# Reading a Binding Site Around a Tryptophan: A Minibinder Tutorial

An exposed tryptophan is the landmark of this site, with acidic side chains close by. It belongs to a DUF2442 domain-containing protein from Alteromonadales.

Target sequence: MNKLSISEAANKHVTIDFNDYDNPKWSEAEKILEVELSFDRIGNQVAGIDEGIFPSFIKDDIKIDAGWDNWSGCYLLSTSKQGDELLKQLAVRLSK

The landmark is Trp71. Around it lie the acidic residues Asp17, Asp50, Glu51 and Asp69, while Tyr75 and Leu77 add further nonpolar surface. Ala10 sits in a loop, near Glu8 and Lys12.

The binder is a 63-residue minibinder that meets this surface with three strands, their connecting loops and its first helix.

Starting design, the first baseline: SREDIFIKVNPEAGVATLKIGGKIVRMNSDQSIEEVLEYLRENLDLSEDEIRYIEEILRRELQ

Backbone model:
Amino acid sequence: MNKLSISEAANKHVTIDFNDYDNPKWSEAEKILEVELSFDRIGNQVAGIDEGIFPSFIKDDIKIDAGWDNWSGCYLLSTSKQGDELLKQLAVRLSK
Amino acid sequence: SREDIFIKVNPEAGVATLKIGGKIVRMNSDQSIEEVLEYLRENLDLSEDEIRYIEEILRRELQ
């Protein structure tokens, strides 16, 4: 019902698209990363008319970028192999 | 064709999102324009004209 798409971004790392701008799994993902897994939020929010950037999730060597656009909804983007594995596991958990 | 290519650029953040024939290609701030163009050439069936079109927009908008 609330679908997630997992694919490869242009940096050849994993990205998760939440597809709907109001997908409740987005706030669940934010809570898991920030509260359960203790990622910090780093950077400023930058908002455009139909796209924007949220602060990144950063912990140790792992950086997960975040943003939204009207094509993909909110999204998460990995920048490392460790981040790729994390997002794969997160996507499985959110799909339950 | 160029009609199937849509590009959203956030110049303040240095990122872009491309929609090409229904496929989303996301450029993050850590990538150069050259890296993105190389990815597009390797992974999509784009003509030289389409590649030049994308390059022109990215270079103009991402300053």
């Amino acid at each position: 019902m609330n679908k997630l798409s997992i694919s490869e971004a242009a940096n050849k790392h994993v990205t998760i698209d939440f597809n709907d701008y109001d997908n409740p799994k987005w706030s669940e993902a934010e809570k898991i990363l920030e509260v359960e897994l203790s990622f910090d939020r780093i950077g400023n929010q930058v908002a455009g008319i139909d796209e924007g950037i949220f602060p990144s999730f950063i912990k140790d060597d792992i950086k997960i970028d975040a943003g939204w656009d009207n094509w993909s909804g909110c999204y998460l983007l990995s920048t490392s192999k460790q981040g790729d594995e994390l997002l794969k596991q997160l996507a499985v958990r959110l799909s339950k | 064709s160029r009609e199937d290519i849509f590009i959203k650029v956030n110049p303040e953040a240095g990122v872009a999102t491309l929609k090409i024939g229904g496929k989303i290609v996301r450029m993050n701030s850590d990538q150069s324009i050259e890296e993105v163009l190389e990815y597009l050439r390797e992974n999509l069936d784009l003509s030289e004209d389409e590649i030049r079109y994308i390059e022109e927009i990215l270079r103009r908008e991402l300053q």

All structures and binding effects described here are computed by a prediction model; none has been measured in a laboratory. Each step tries one swap, or two together, on the current baseline.

## 1. Binder position 10

Q: Asn10 sits on the binder's first strand. What does tryptophan in place of Asn10 do?

A: It is predicted to bind more weakly, so the baseline stays. Asn10 hydrogen-bonds to the target's Glu51 and packs against it. With tryptophan, the model finds no placement it trusts. The new side chain is probably too bulky for a spot that suits a small polar one.

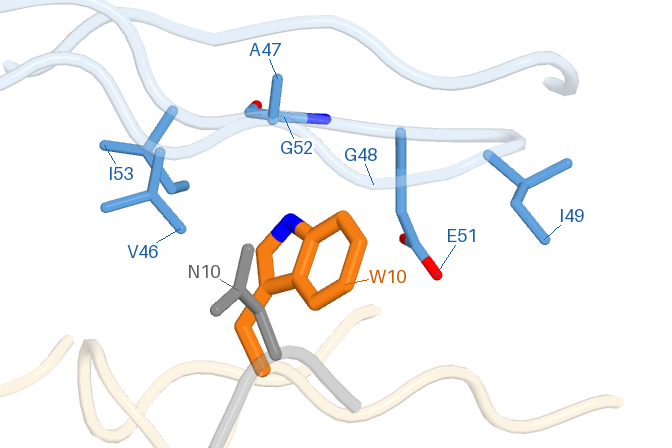
Tryptophan in place of Asn10 near the target's Glu51 and Ile53, with the old side chain gray, the new one orange and the target's residues blue. Dashes in these pictures mark polar contacts in a single prediction; the text goes by what most predictions agree on, which may be fewer bonds.

## 2. Binder position 12

Q: Glu12 lies in the loop after the first strand. How does methionine in place of Glu12 fare?

A: It performs about the same in silico, and the baseline is kept. Glu12 rests against the target's Val46, whereas methionine only grazes it. That contact seems to matter little here.

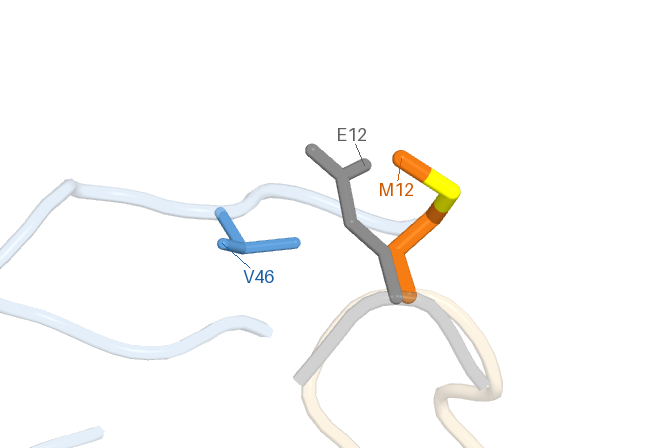
Methionine in place of Glu12, beside the target's Val46.

## 3. Binder position 39

Q: Tyr39 is on the binder's first helix. What follows from aspartate in place of Tyr39?

A: The swap underperforms the baseline in silico and is dropped. Tyr39 packs against the target's Ala10; the aspartate version has no reliable predicted pose. A likely reason is the loss of the broad aromatic ring, which a short charged group cannot replace.

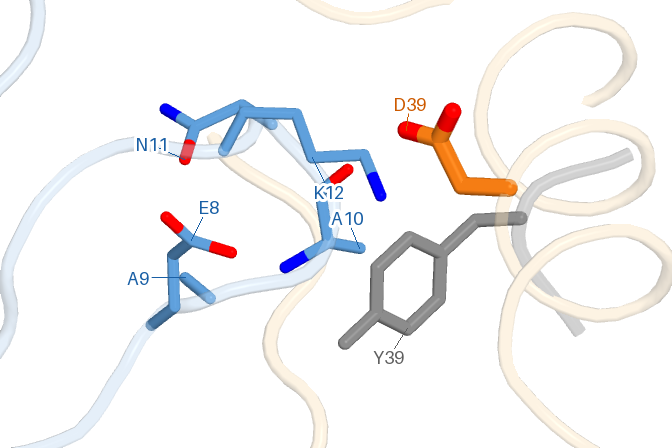
Aspartate in place of Tyr39, with the target's Glu8, Ala10 and Lys12.

## 4. Binder position 39 again

Q: What about the opposite charge, with arginine in place of Tyr39?

A: This too is predicted to bind more weakly, leaving the baseline as it was. The contact with the target's Ala10 is again no longer confidently modelled. Since both charges fail to match tyrosine, the missing ring is the simplest inference.

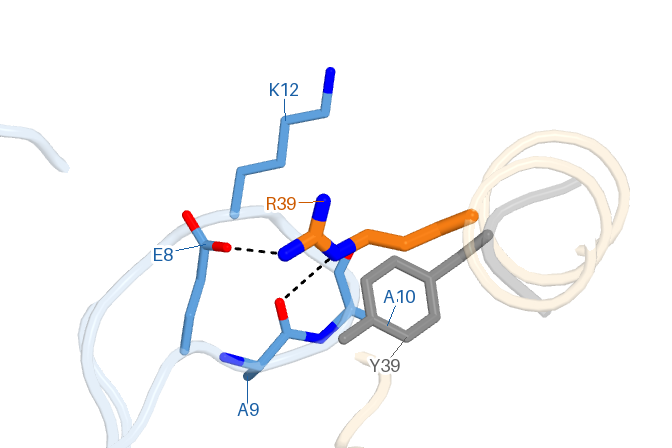
Arginine in place of Tyr39, with the target's Glu8, Ala10 and Lys12.

## 5. Binder positions 18 and 26

Q: Leu18 is on the second strand and Arg26 on the third. What do valine in place of Leu18 and tyrosine in place of Arg26 do together?

A: The pair underperforms in silico, and neither swap is carried forward. Leu18 makes only slight contact with the target's Trp71. Arg26 does far more: it forms salt bridges with Asp17 and Asp69, hydrogen-bonds to Thr15 and Ser72, and packs on Tyr75. Losing its positive charge may be costly, but this step cannot separate the two swaps.

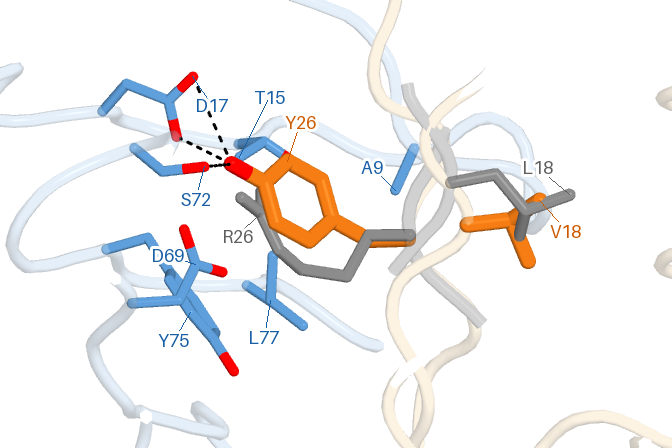
Valine in place of Leu18 and tyrosine in place of Arg26, with the target's Asp17, Asp69 and Tyr75.

## 6. Binder position 19

Q: Lys19 is on the second strand. How does tyrosine in place of Lys19 compare?

A: It is predicted to bind more weakly, and the baseline stands. Lys19 lies against the target's Trp71, and the model gives no dependable pose once tyrosine replaces it. An aromatic partner for tryptophan sounds attractive, so the contacts alone do not explain the result.

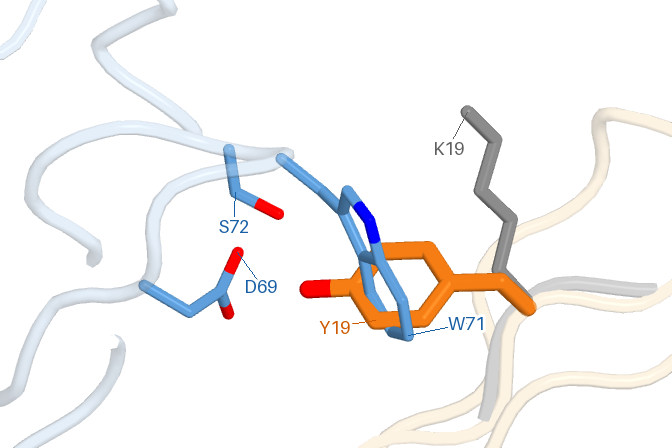
Tyrosine in place of Lys19, laid onto the earlier design's pose, with the target's Asp69, Trp71 and Ser72.

## 7. Binder position 9

Q: Val9 is on the first strand. What comes of alanine in place of Val9?

A: The swap outperforms the baseline in silico and becomes the new baseline. The side chain itself hardly meets the target, touching Glu51 only lightly before and after. The changes appear elsewhere: the binder's Thr17 now hydrogen-bonds to Asp69, Val25 packs on Ala10, and Tyr39 hydrogen-bonds to Glu8. Why a smaller side chain here would bring these gains is not clear from the contacts.

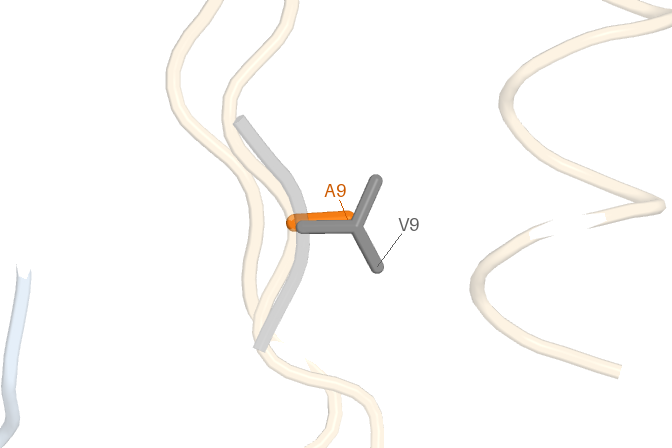
Alanine in place of Val9, with no target residue close enough to be drawn.

## 8. Binder position 26 alone

Q: On the new baseline, what does tyrosine in place of Arg26 do by itself?

A: It is predicted to bind more weakly, so Arg26 remains. In this baseline Arg26 keeps its salt bridges to the target's Asp17 and Asp69 and its hydrogen bonds to Thr15 and Ser72, and it packs on Tyr75 and Leu77. Its backbone also pairs with that of Ala10. None of this is confidently modelled with tyrosine, which carries no positive charge to offer the two aspartates.

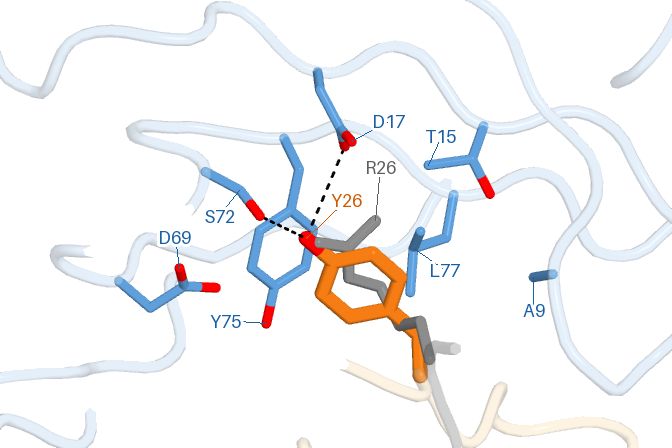
Tyrosine in place of Arg26, with the target's Asp17, Asp69, Ser72 and Tyr75.

## 9. Binder position 8

Q: Lys8 is on the first strand. What is the effect of leucine in place of Lys8?

A: Leucine outperforms the baseline by a wide margin in silico and is carried forward. It gives up the salt bridge with the target's Asp50 and the hydrogen bond to Asn70, yet still packs on Asp50 and Trp71. The binder's Thr17 also gains packing on Asp69. Perhaps a nonpolar side chain simply suits the tryptophan's face better than a charged one.

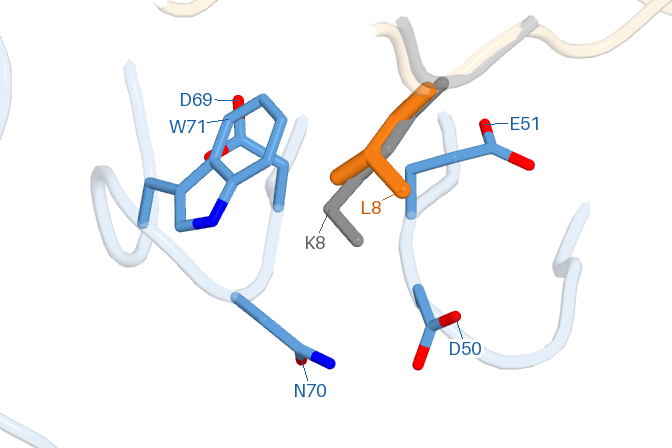
Leucine in place of Lys8, with the target's Asp50, Asn70 and Trp71.

## 10. Binder position 6

Q: Phe6 is also on the first strand. How does glutamate in place of Phe6 do?

A: It underperforms in silico, and the baseline is unchanged. Both side chains pack on the target's Trp71, so contact is kept while its character changes. A charged group is probably a poorer partner for that ring than phenylalanine.

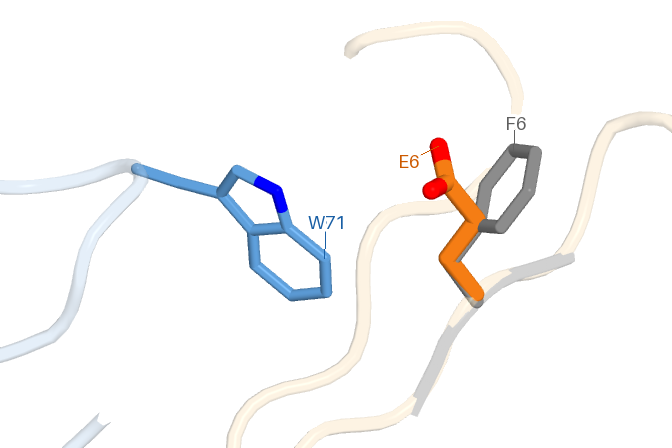
Glutamate in place of Phe6, against the target's Trp71.

## 11. Binder position 7

Q: Ile7 sits between those two positions on the strand. What does lysine in place of Ile7 do?

A: It is predicted to bind much more weakly and is set aside. Ile7 has only marginal contact with the target's Trp71, and the lysine version yields no trustworthy pose. So large a drop is not explained by the contacts.

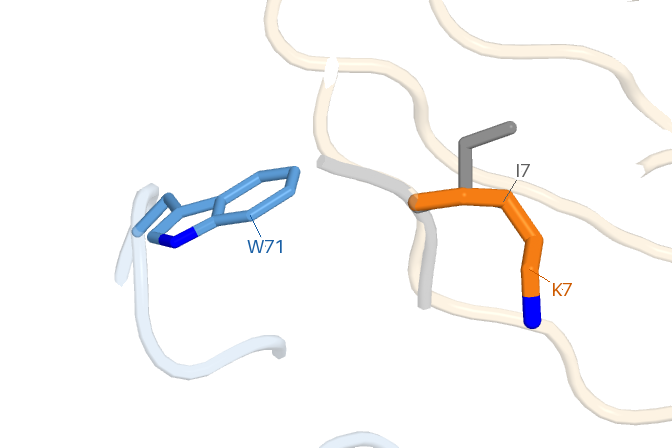
Lysine in place of Ile7, near the target's Trp71.

## 12. Binder position 26, a neutral polar option

Q: What happens with glutamine in place of Arg26?

A: Glutamine falls far below the baseline in silico, and Arg26 stays. The salt bridges to the target's Asp17 and Asp69, along with the neighboring contacts, are no longer confidently predicted. Glutamine is polar but uncharged, so, as with tyrosine, the missing positive charge is a plausible cause.

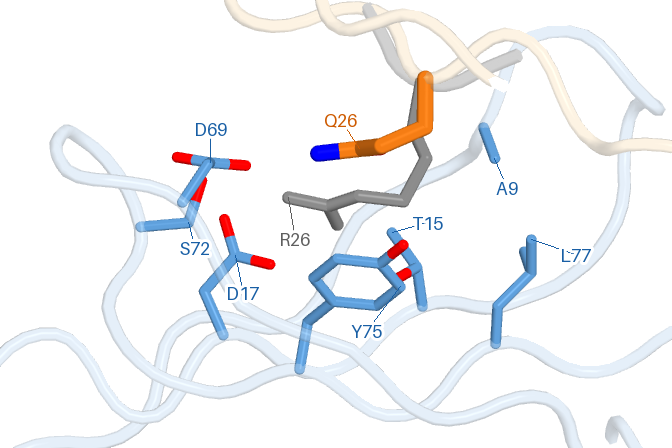
Glutamine in place of Arg26, laid onto the earlier design's pose, with the target's Thr15, Asp17, Asp69 and Ser72.

## 13. Binder position 12, charge kept

Q: What does aspartate in place of Glu12 do?

A: The swap is predicted to bind more weakly, so Glu12 remains. The shorter side chain scarcely reaches the target's Val46. Yet methionine also lost most of that contact without a clear penalty, so the contact alone does not account for the result.

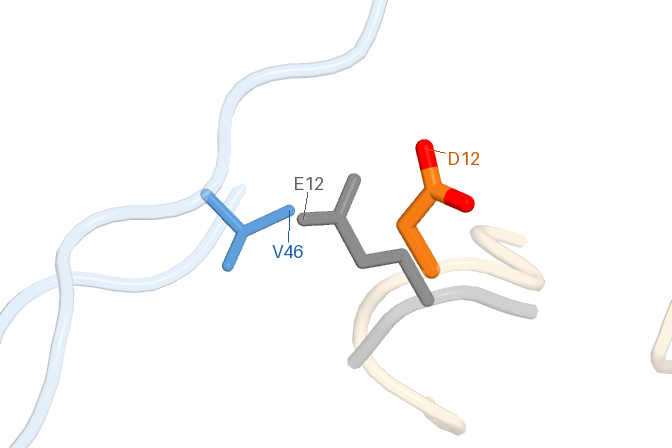
Aspartate in place of Glu12, beside the target's Val46.

## 14. Binder position 12, a branched side chain

Q: And valine in place of Glu12?

A: Valine underperforms in silico, and the baseline holds. It does pack on the target's Val46, as Glu12 does. Elsewhere, the binder's Asn28 loses its hydrogen bond to Asp65, which may contribute to the weaker prediction.

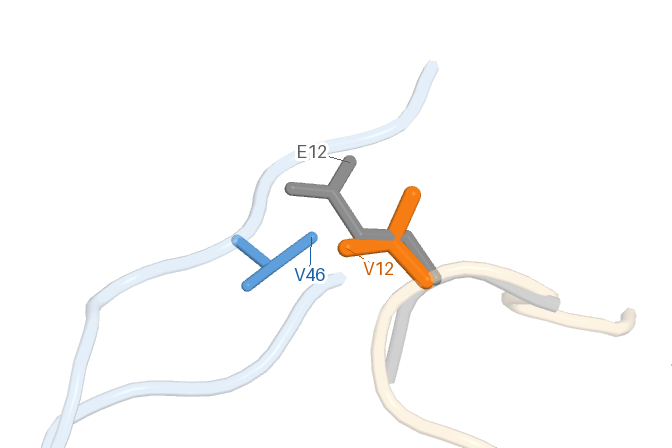
Valine in place of Glu12, beside the target's Val46.

## 15. Binder position 24

Q: Ile24 is on the third strand. What does tryptophan in place of Ile24 do?

A: It is predicted to bind far more weakly and is not kept. Ile24 packs on the target's Trp71; with tryptophan there, no pose is convincing. The much larger side chain probably does not fit.

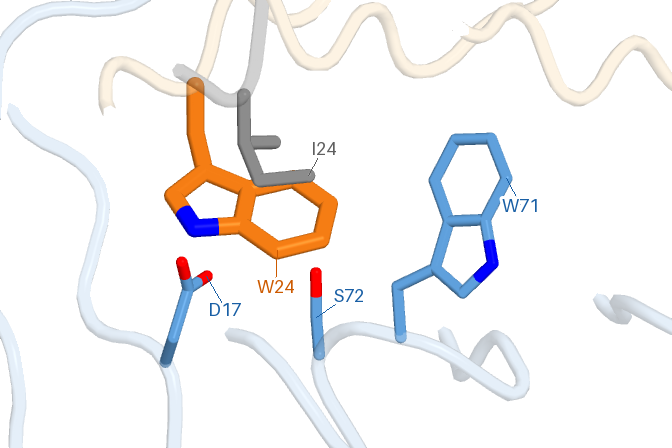
Tryptophan in place of Ile24, with the target's Asp17, Trp71 and Ser72.

## 16. Binder positions 19 and 26

Q: What do leucine in place of Lys19 and lysine in place of Arg26 do together?

A: The pair outperforms the baseline in silico, and both swaps are carried forward. Leu19 still packs on the target's Trp71. Lys26 keeps the salt bridge with Asp17, the hydrogen bond to Ser72, the backbone pairing with Ala10, and packing on Tyr75 and Leu77. It loses the salt bridge with Asp69, and only packs on Thr15. Retaining a positive charge at position 26 fits the earlier steps, but the gain cannot be assigned to either swap.

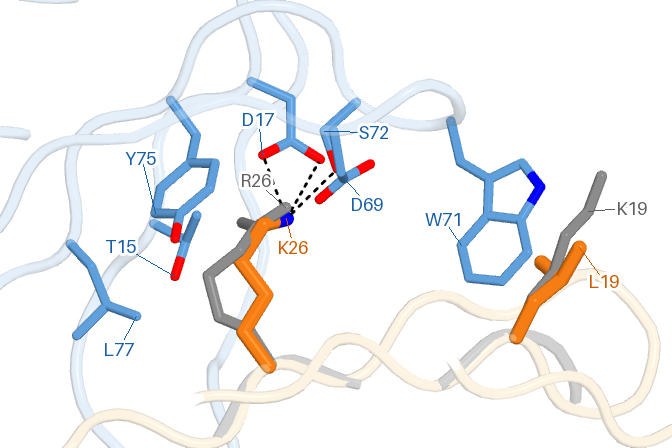
Leucine in place of Lys19 and lysine in place of Arg26, with the target's Asp17, Asp69, Trp71 and Tyr75.

## 17. Binder positions 12 and 18

Q: What do aspartate in place of Glu12 and tryptophan in place of Leu18 do together?

A: They are predicted to bind far more weakly, so the baseline stays. Neither Glu12's packing on the target's Val46 nor Leu18's slight touch on Trp71 survives in a confident pose. Aspartate alone already looked weaker on an earlier baseline; tryptophan at 18 is untested alone, so its share is unknown.

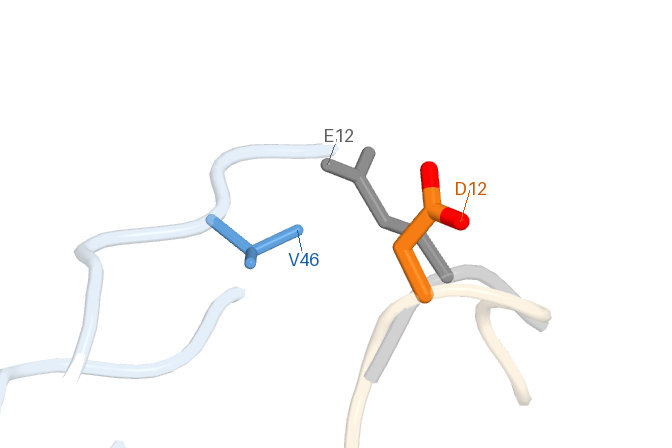
Aspartate in place of Glu12, from the paired swap, beside the target's Val46.

## The overall best

The best design is the baseline from step 16, with Leu8, Ala9, Leu19 and Lys26. It is predicted to bind far more tightly than the start.

Final design: SREDIFILANPEAGVATLLIGGKIVKMNSDQSIEEVLEYLRENLDLSEDEIRYIEEILRRELQ

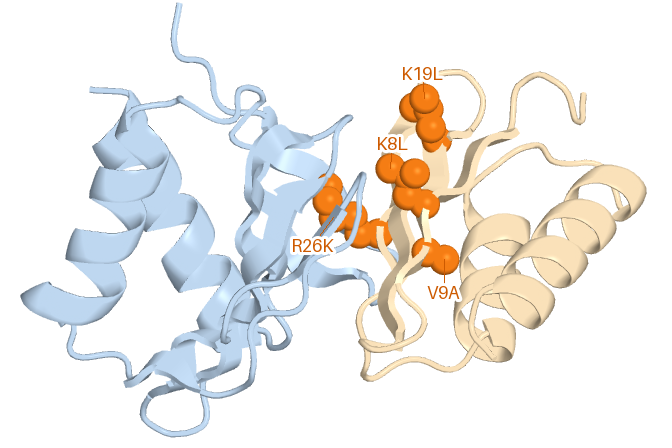
The whole final complex, with the target pale blue, the binder pale orange and the side chains that differ from the start shown as orange spheres.

## What this target wants from a binder

Around the target's Trp71, the predictions favor nonpolar side chains: phenylalanine at binder position 6, leucine at 8 and isoleucine at 24. Leucine at 19 belongs to the best design, though it was tried only alongside another swap. Tyrosine at 19 and tryptophan at 24 both looked worse, so extra aromatic bulk is no safe bet.

Position 26 faces the target's Asp17 and favors a positive charge. Arginine and lysine both serve, while tyrosine and glutamine do not; which of the two charged residues is better remains open.

At the edges, the predictions favor asparagine at 10, beside Glu51, and tyrosine at 39, beside Glu8 and Ala10. Glutamate at 12 is a reasonable choice, with methionine about equal. Two positions with little target contact still matter: alanine is favored at 9, and lysine is best avoided at 7.